Q: What are the sequences?

A: The target is the Streptococcus DNA polymerase III delta subunit, possibly just one domain: MVNQASFWTLVDESERLLTWLLAKKKESYLQVAKLASLVDDKEKQDQVLRILEVLCGQDLLQARIRQILQDLLEARKMWQANVSFQNAMEYLVLKEI

The starting antibody Fv is: VH: EVQLVESGGGLVQPGGSLRLSCAASGYIAFSFRTHWVRQAPGKGLEWIGGIHSGFGEVIFSPKFKGRFTISADTSKNTAYLQMNSLRAEDTAVYYCARYDPDTYKLYWGQGTLVTVSS VL: DIQMTQSPSSLSASVGDRVTITCRASSSDSRYRLHWYQQKPGKAPKLLIYSANNLQSGVPSRFSGSRSGTDFTLTISSLQPEDFATYYCQQYRRNLLWSTFGQGTKVEIK

Q: Where is the site?

A: Mostly on helices, spanning target Phe7 to Lys25 and Val54 to Ile65. Antibody residues carry H: (heavy) or L: (light), target residues have no prefix, and numbering is sequential along each chain. All structures and outcomes come from prediction, so real binding may differ. Each candidate is built on, and compared with, the template, the best design so far.

Q: What does H:E57I/H:D102E do?

A: H:Glu57 rests against Trp8, while H:Asp102 hydrogen-bonds to Trp20 and forms a salt bridge with Lys25. The candidate scores far below the template. It has no reliable placement, and either replacement could be responsible.

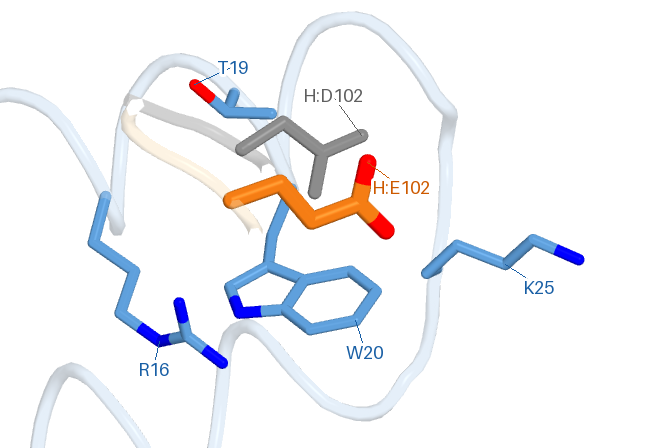
H:D102E near Trp20 and Lys25, with the old side chain gray, the new orange and target residues blue. The close-ups each come from a single predicted structure, whose polar contacts are dashed; the discussion ignores those that don't recur across predictions.

Q: And H:A29H/H:P101G?

A: H:Ala29 grazes Thr19 and Leu22, and H:Pro101 lies against Glu15. This pair scores far below, with its position uncertain. Histidine may crowd the site, or glycine may loosen CDR-H3.

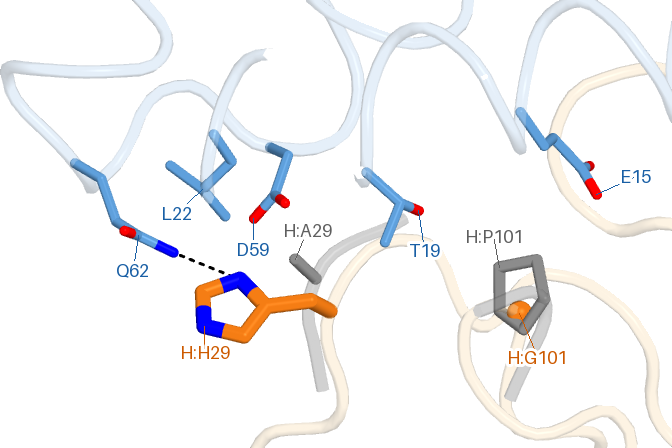
H:A29H/H:P101G near Glu15, Thr19 and Leu22.

Q: What about H:F55W/H:Y104F?

A: H:Phe55 nestles among Phe7, Trp8, Val11, Ile51, Val54 and Leu55; H:Tyr104 touches and hydrogen-bonds to Arg16. The result is far below the template, without a dependable pose. Tryptophan may be too bulky, and phenylalanine lacks tyrosine's hydroxyl.

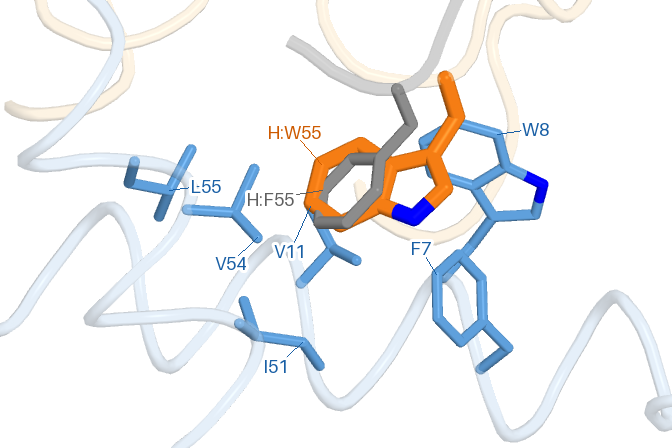
H:F55W among Phe7, Trp8, Val11 and Leu55.

Q: How does H:E57I fare alone?

A: Replacing the glutamate beside Trp8 scores far below the template. No clear pose emerges, perhaps because branched isoleucine fits badly here. This replacement could account for the first candidate's drop by itself.

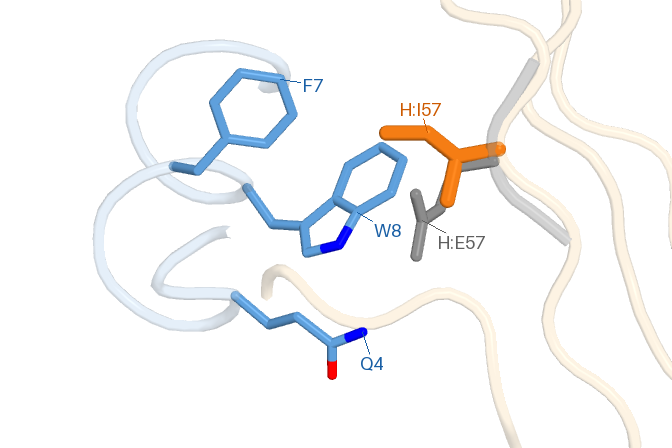
H:E57I beside Gln4, Phe7 and Trp8.

Q: What happens with H:G54V?

A: H:Gly54 only brushes the target's Val54 and Gln58. The candidate scores above the template and takes its place. Valine settles against Gln58, probably filling spare room. H:Phe30 also reaches Leu55 and H:Glu57 hydrogen-bonds to Trp8, though L:Arg94 loses some packing with Asp12.

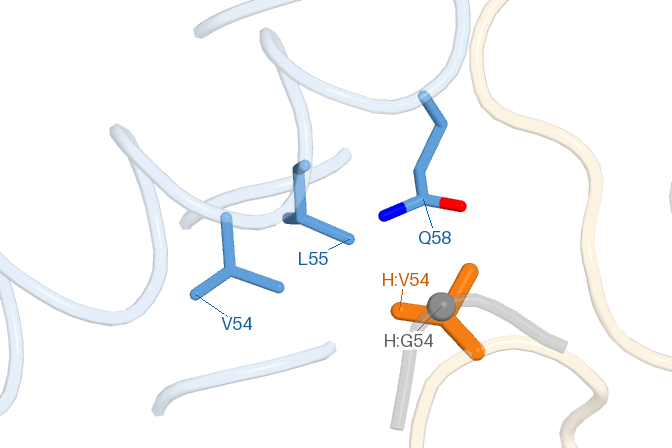
H:G54V near target Val54, Leu55 and Gln58.

Q: And H:F55W/L:N95V?

A: H:Phe55 occupies its hydrophobic patch, while L:Asn95 touches Trp8 and hydrogen-bonds to Thr9. Together the replacements score far below, with no trustworthy pose. Suspicion falls on tryptophan again, but valine also removes a hydrogen-bonding side chain.

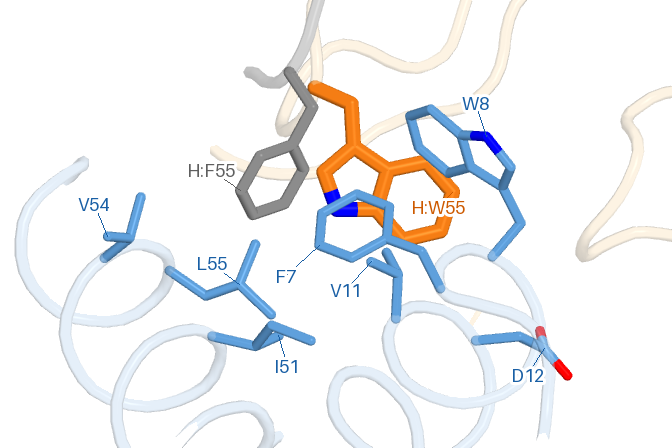
H:F55W laid onto the earlier pose, near Phe7, Trp8 and Val11.

Q: What does the charge reversal H:R33D do?

A: H:Arg33 forms salt bridges with Asp12 and Glu15. The candidate scores level with the template, which stays. Aspartate makes no lasting contact and the antibody sits differently, so the tie need not mean the original pose tolerates an acid here.

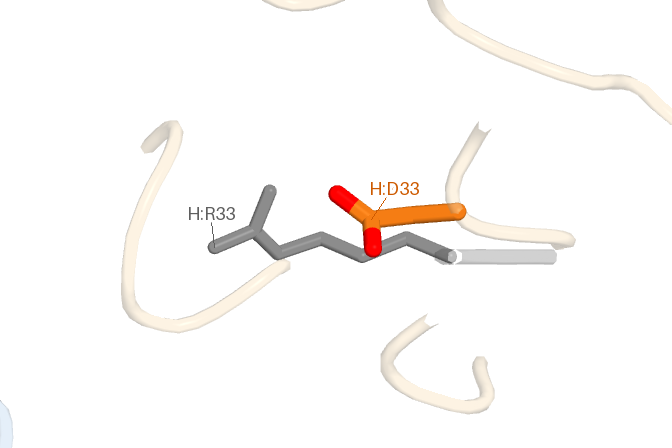
H:R33D with the old binder laid onto the new pose, and no target residue close enough to draw.

Q: How about L:R94I/L:N95F?

A: L:Arg94 pairs with Asp12 and Glu13, though near positive Arg16 and Lys34; L:Asn95 meets Trp8 and Thr9. This scores far below the template. Isoleucine just skims Asp12, phenylalanine covers Trp8, Thr9 and Asp12, and H:Tyr99 loses its hydrogen bond to Arg16. Nonpolar packing seems a poor substitute on this polar stretch.

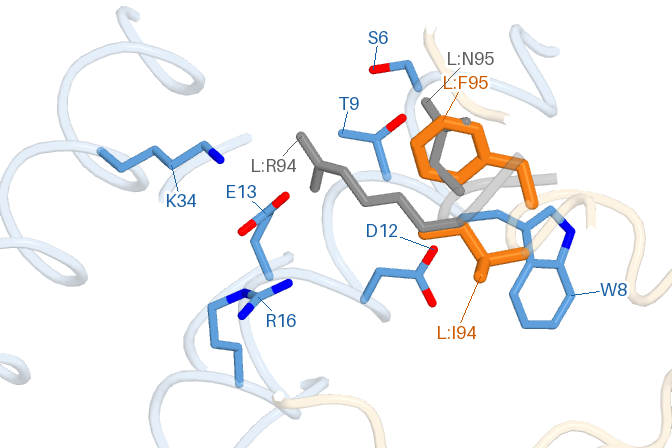
L:R94I/L:N95F near Trp8, Thr9, Asp12 and Glu13.

Q: And H:F55V/H:E57W?

A: Both original residues touch Trp8, H:Phe55 within its patch and H:Glu57 with a hydrogen bond. The candidate scores far below and cannot be placed reliably. Valine may underfill the patch, or tryptophan may crowd Trp8.

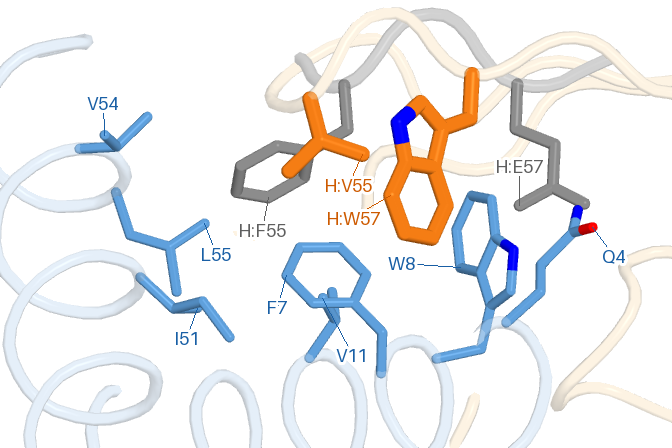
H:F55V/H:E57W around Phe7, Trp8 and Val11.

Q: What about H:F55Y?

A: It adds a hydroxyl to the ring lying between Phe7 and Leu55. The candidate scores about even with the template, which is retained. Tyrosine keeps Phe7, Trp8 and Val11 but loses Ile51, Val54 and Leu55, suggesting that those first contacts matter more.

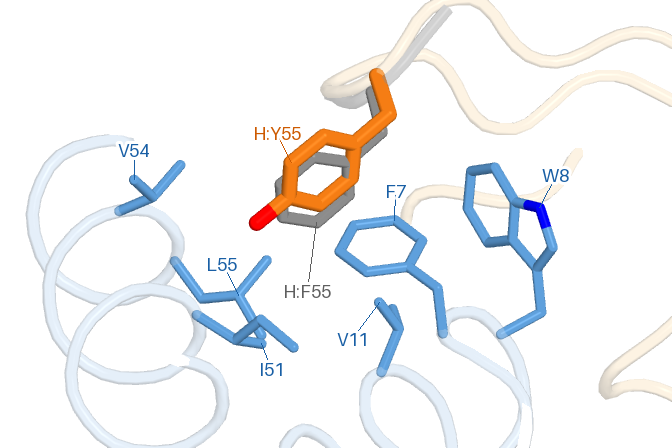
H:F55Y among Phe7, Trp8, Val11 and Leu55.

Q: What comes of H:F30D/H:E57L?

A: H:Phe30 lies against Leu18, Thr19, Leu22, Leu55 and Ile65, and H:Glu57 bonds to Trp8. The pair scores far below, its pose unresolved. A charge among hydrophobic residues is probably costly, and leucine may share isoleucine's problem at H:57.

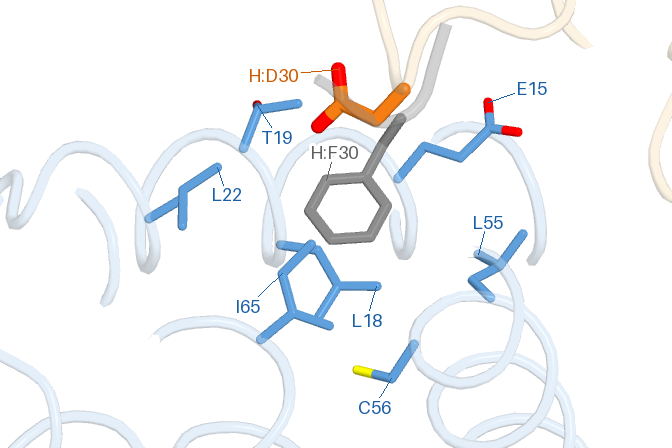
H:F30D laid onto the earlier pose, near Leu18, Leu22 and Ile65.

Q: And H:E57A/H:D102E?

A: H:Glu57 bonds to Trp8, and H:Asp102 to Trp20 and Lys25. Scoring above the template, this candidate succeeds it. Alanine still touches Trp8, while the longer glutamate keeps the Lys25 salt bridge and lies along Thr19 and Trp20. Less bulk at one site or more reach at the other could explain the gain.

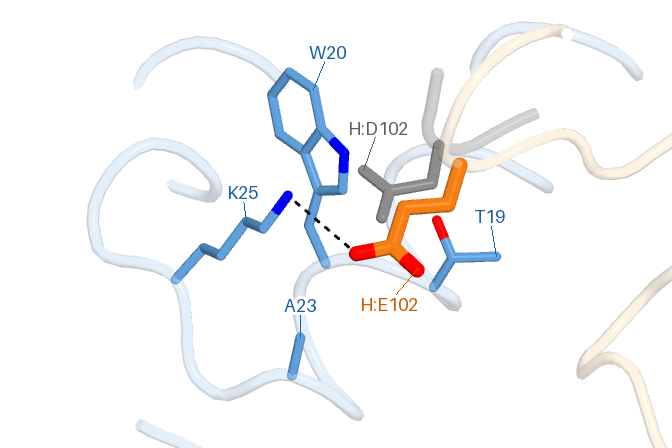
H:D102E near Thr19, Trp20 and Lys25.

Q: What does H:F30I/L:N95Y do?

A: H:Phe30 spans the patch from Leu18 to Ile65, and L:Asn95 hydrogen-bonds to Thr9. The outcome is far below the template. Isoleucine holds Leu18 and Leu22 and meets Glu15, but gives up Thr19, Leu55 and Ile65. Tyrosine bonds to Glu13 instead of Thr9, and H:Tyr99 again releases Arg16. Either replacement may spoil the fit.

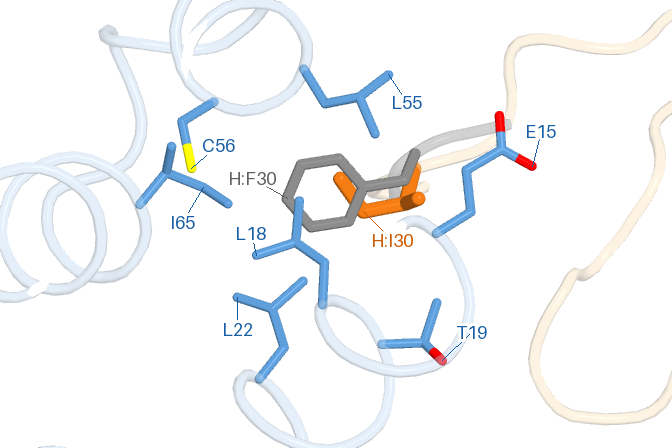
H:F30I among Leu18, Leu22, Leu55 and Ile65.

Q: How does H:F55L/L:R94G fare?

A: H:Phe55 fills its patch, and L:Arg94 bridges to Asp12 and Glu13. This candidate scores below the template. Leucine retains only Phe7, Trp8 and Val11, glycine makes no salt bridges, and H:His52 slips off Val11. Both reduced packing and lost charge pairing may contribute.

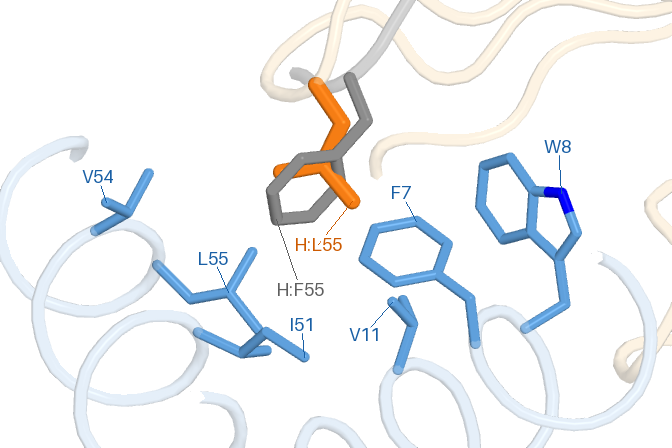
H:F55L near Phe7, Trp8 and Val11.

Q: What about H:T103F/L:R31D?

A: Neither H:Thr103 nor L:Arg31 touches the target consistently. The pair scores above the template and is carried forward. Phenylalanine merely grazes Lys25 and aspartate Thr9, while L:Arg33 comes near like-charged Lys34, so the contacts leave the gain unexplained.

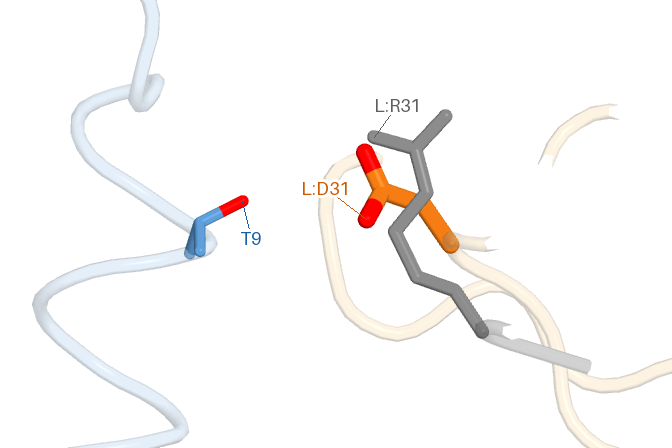
L:R31D near Thr9.

Q: And H:A29P/L:R93D?

A: H:Ala29 brushes Thr19 and Leu22, and L:Arg93 has no stable contact. This candidate scores above and becomes the template. Proline sits against Leu22 and may stiffen CDR-H1. Aspartate stays off the target, but L:Arg33 no longer approaches Lys34, which may also help.

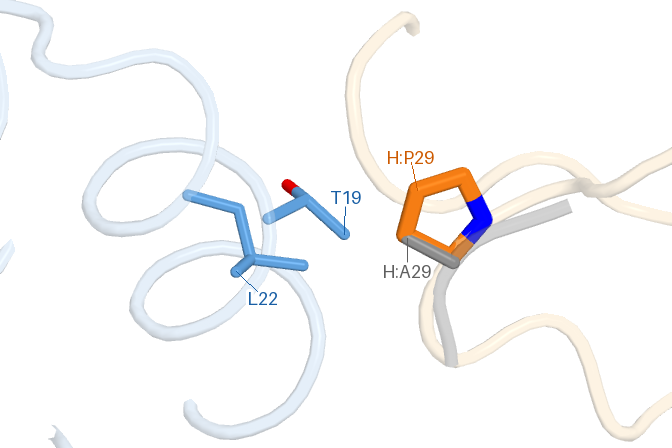
H:A29P near Thr19 and Leu22.

Q: What happens with H:R33Q/L:N95S?

A: H:Arg33 pairs with Glu15, and L:Asn95 hydrogen-bonds to Ser6 and Thr9. The candidate scores on a par with the template and is not adopted. Both new side chains only skim those partners, so the original bonds appear dispensable.

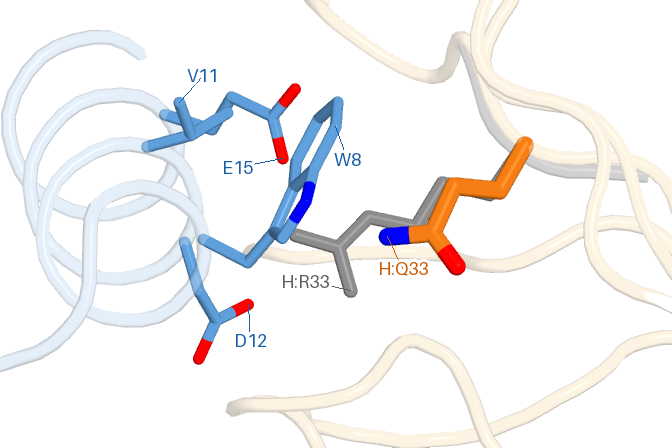
H:R33Q near Asp12 and Glu15.

Q: Which design is best overall?

A: The one carrying H:A29P/H:G54V/H:E57A/H:D102E/H:T103F/L:R31D/L:R93D, which scores far above the start with a confidently predicted interface: VH: EVQLVESGGGLVQPGGSLRLSCAASGYIPFSFRTHWVRQAPGKGLEWIGGIHSVFGAVIFSPKFKGRFTISADTSKNTAYLQMNSLRAEDTAVYYCARYDPEFYKLYWGQGTLVTVSS VL: DIQMTQSPSSLSASVGDRVTITCRASSSDSDYRLHWYQQKPGKAPKLLIYSANNLQSGVPSRFSGSRSGTDFTLTISSLQPEDFATYYCQQYDRNLLWSTFGQGTKVEIK

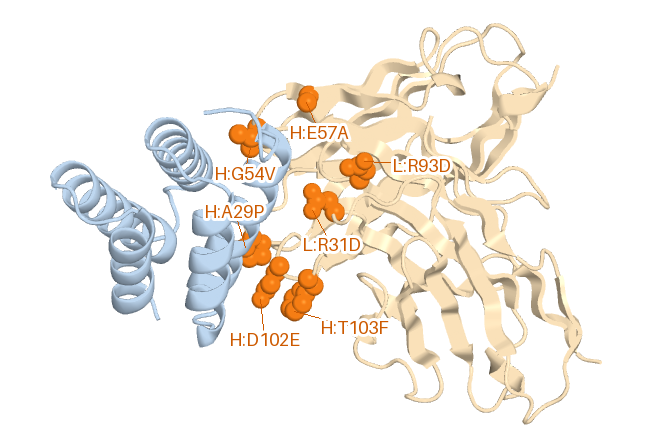
The final complex, target pale blue and antibody pale orange, with changed side chains as orange spheres.

Q: What does this target want from a binder?

A: The predictions favor aromatic rings on its hydrophobic patches: phenylalanine at H:30 against Leu18, Leu22 and Ile65, and phenylalanine or tyrosine at H:55 against Phe7, Trp8 and Val11. Compact side chains suit the edges, with valine at H:54 and, supported only in pairs, proline at H:29 and alanine at H:57.

The best model meets charged residues with polar partners: H:Glu102 for Lys25, L:Arg33 and L:Arg94 for Asp12 and Glu13, H:Tyr99 and H:Tyr104 for Arg16, and H:His52 for Glu15.

The clearest thing to avoid is isoleucine at H:57. With less certainty, since the replacements come in pairs, the predictions disfavor other large hydrophobic residues there or at L:95, tryptophan or aliphatic residues at H:55, and losing H:Phe30 or L:Arg94.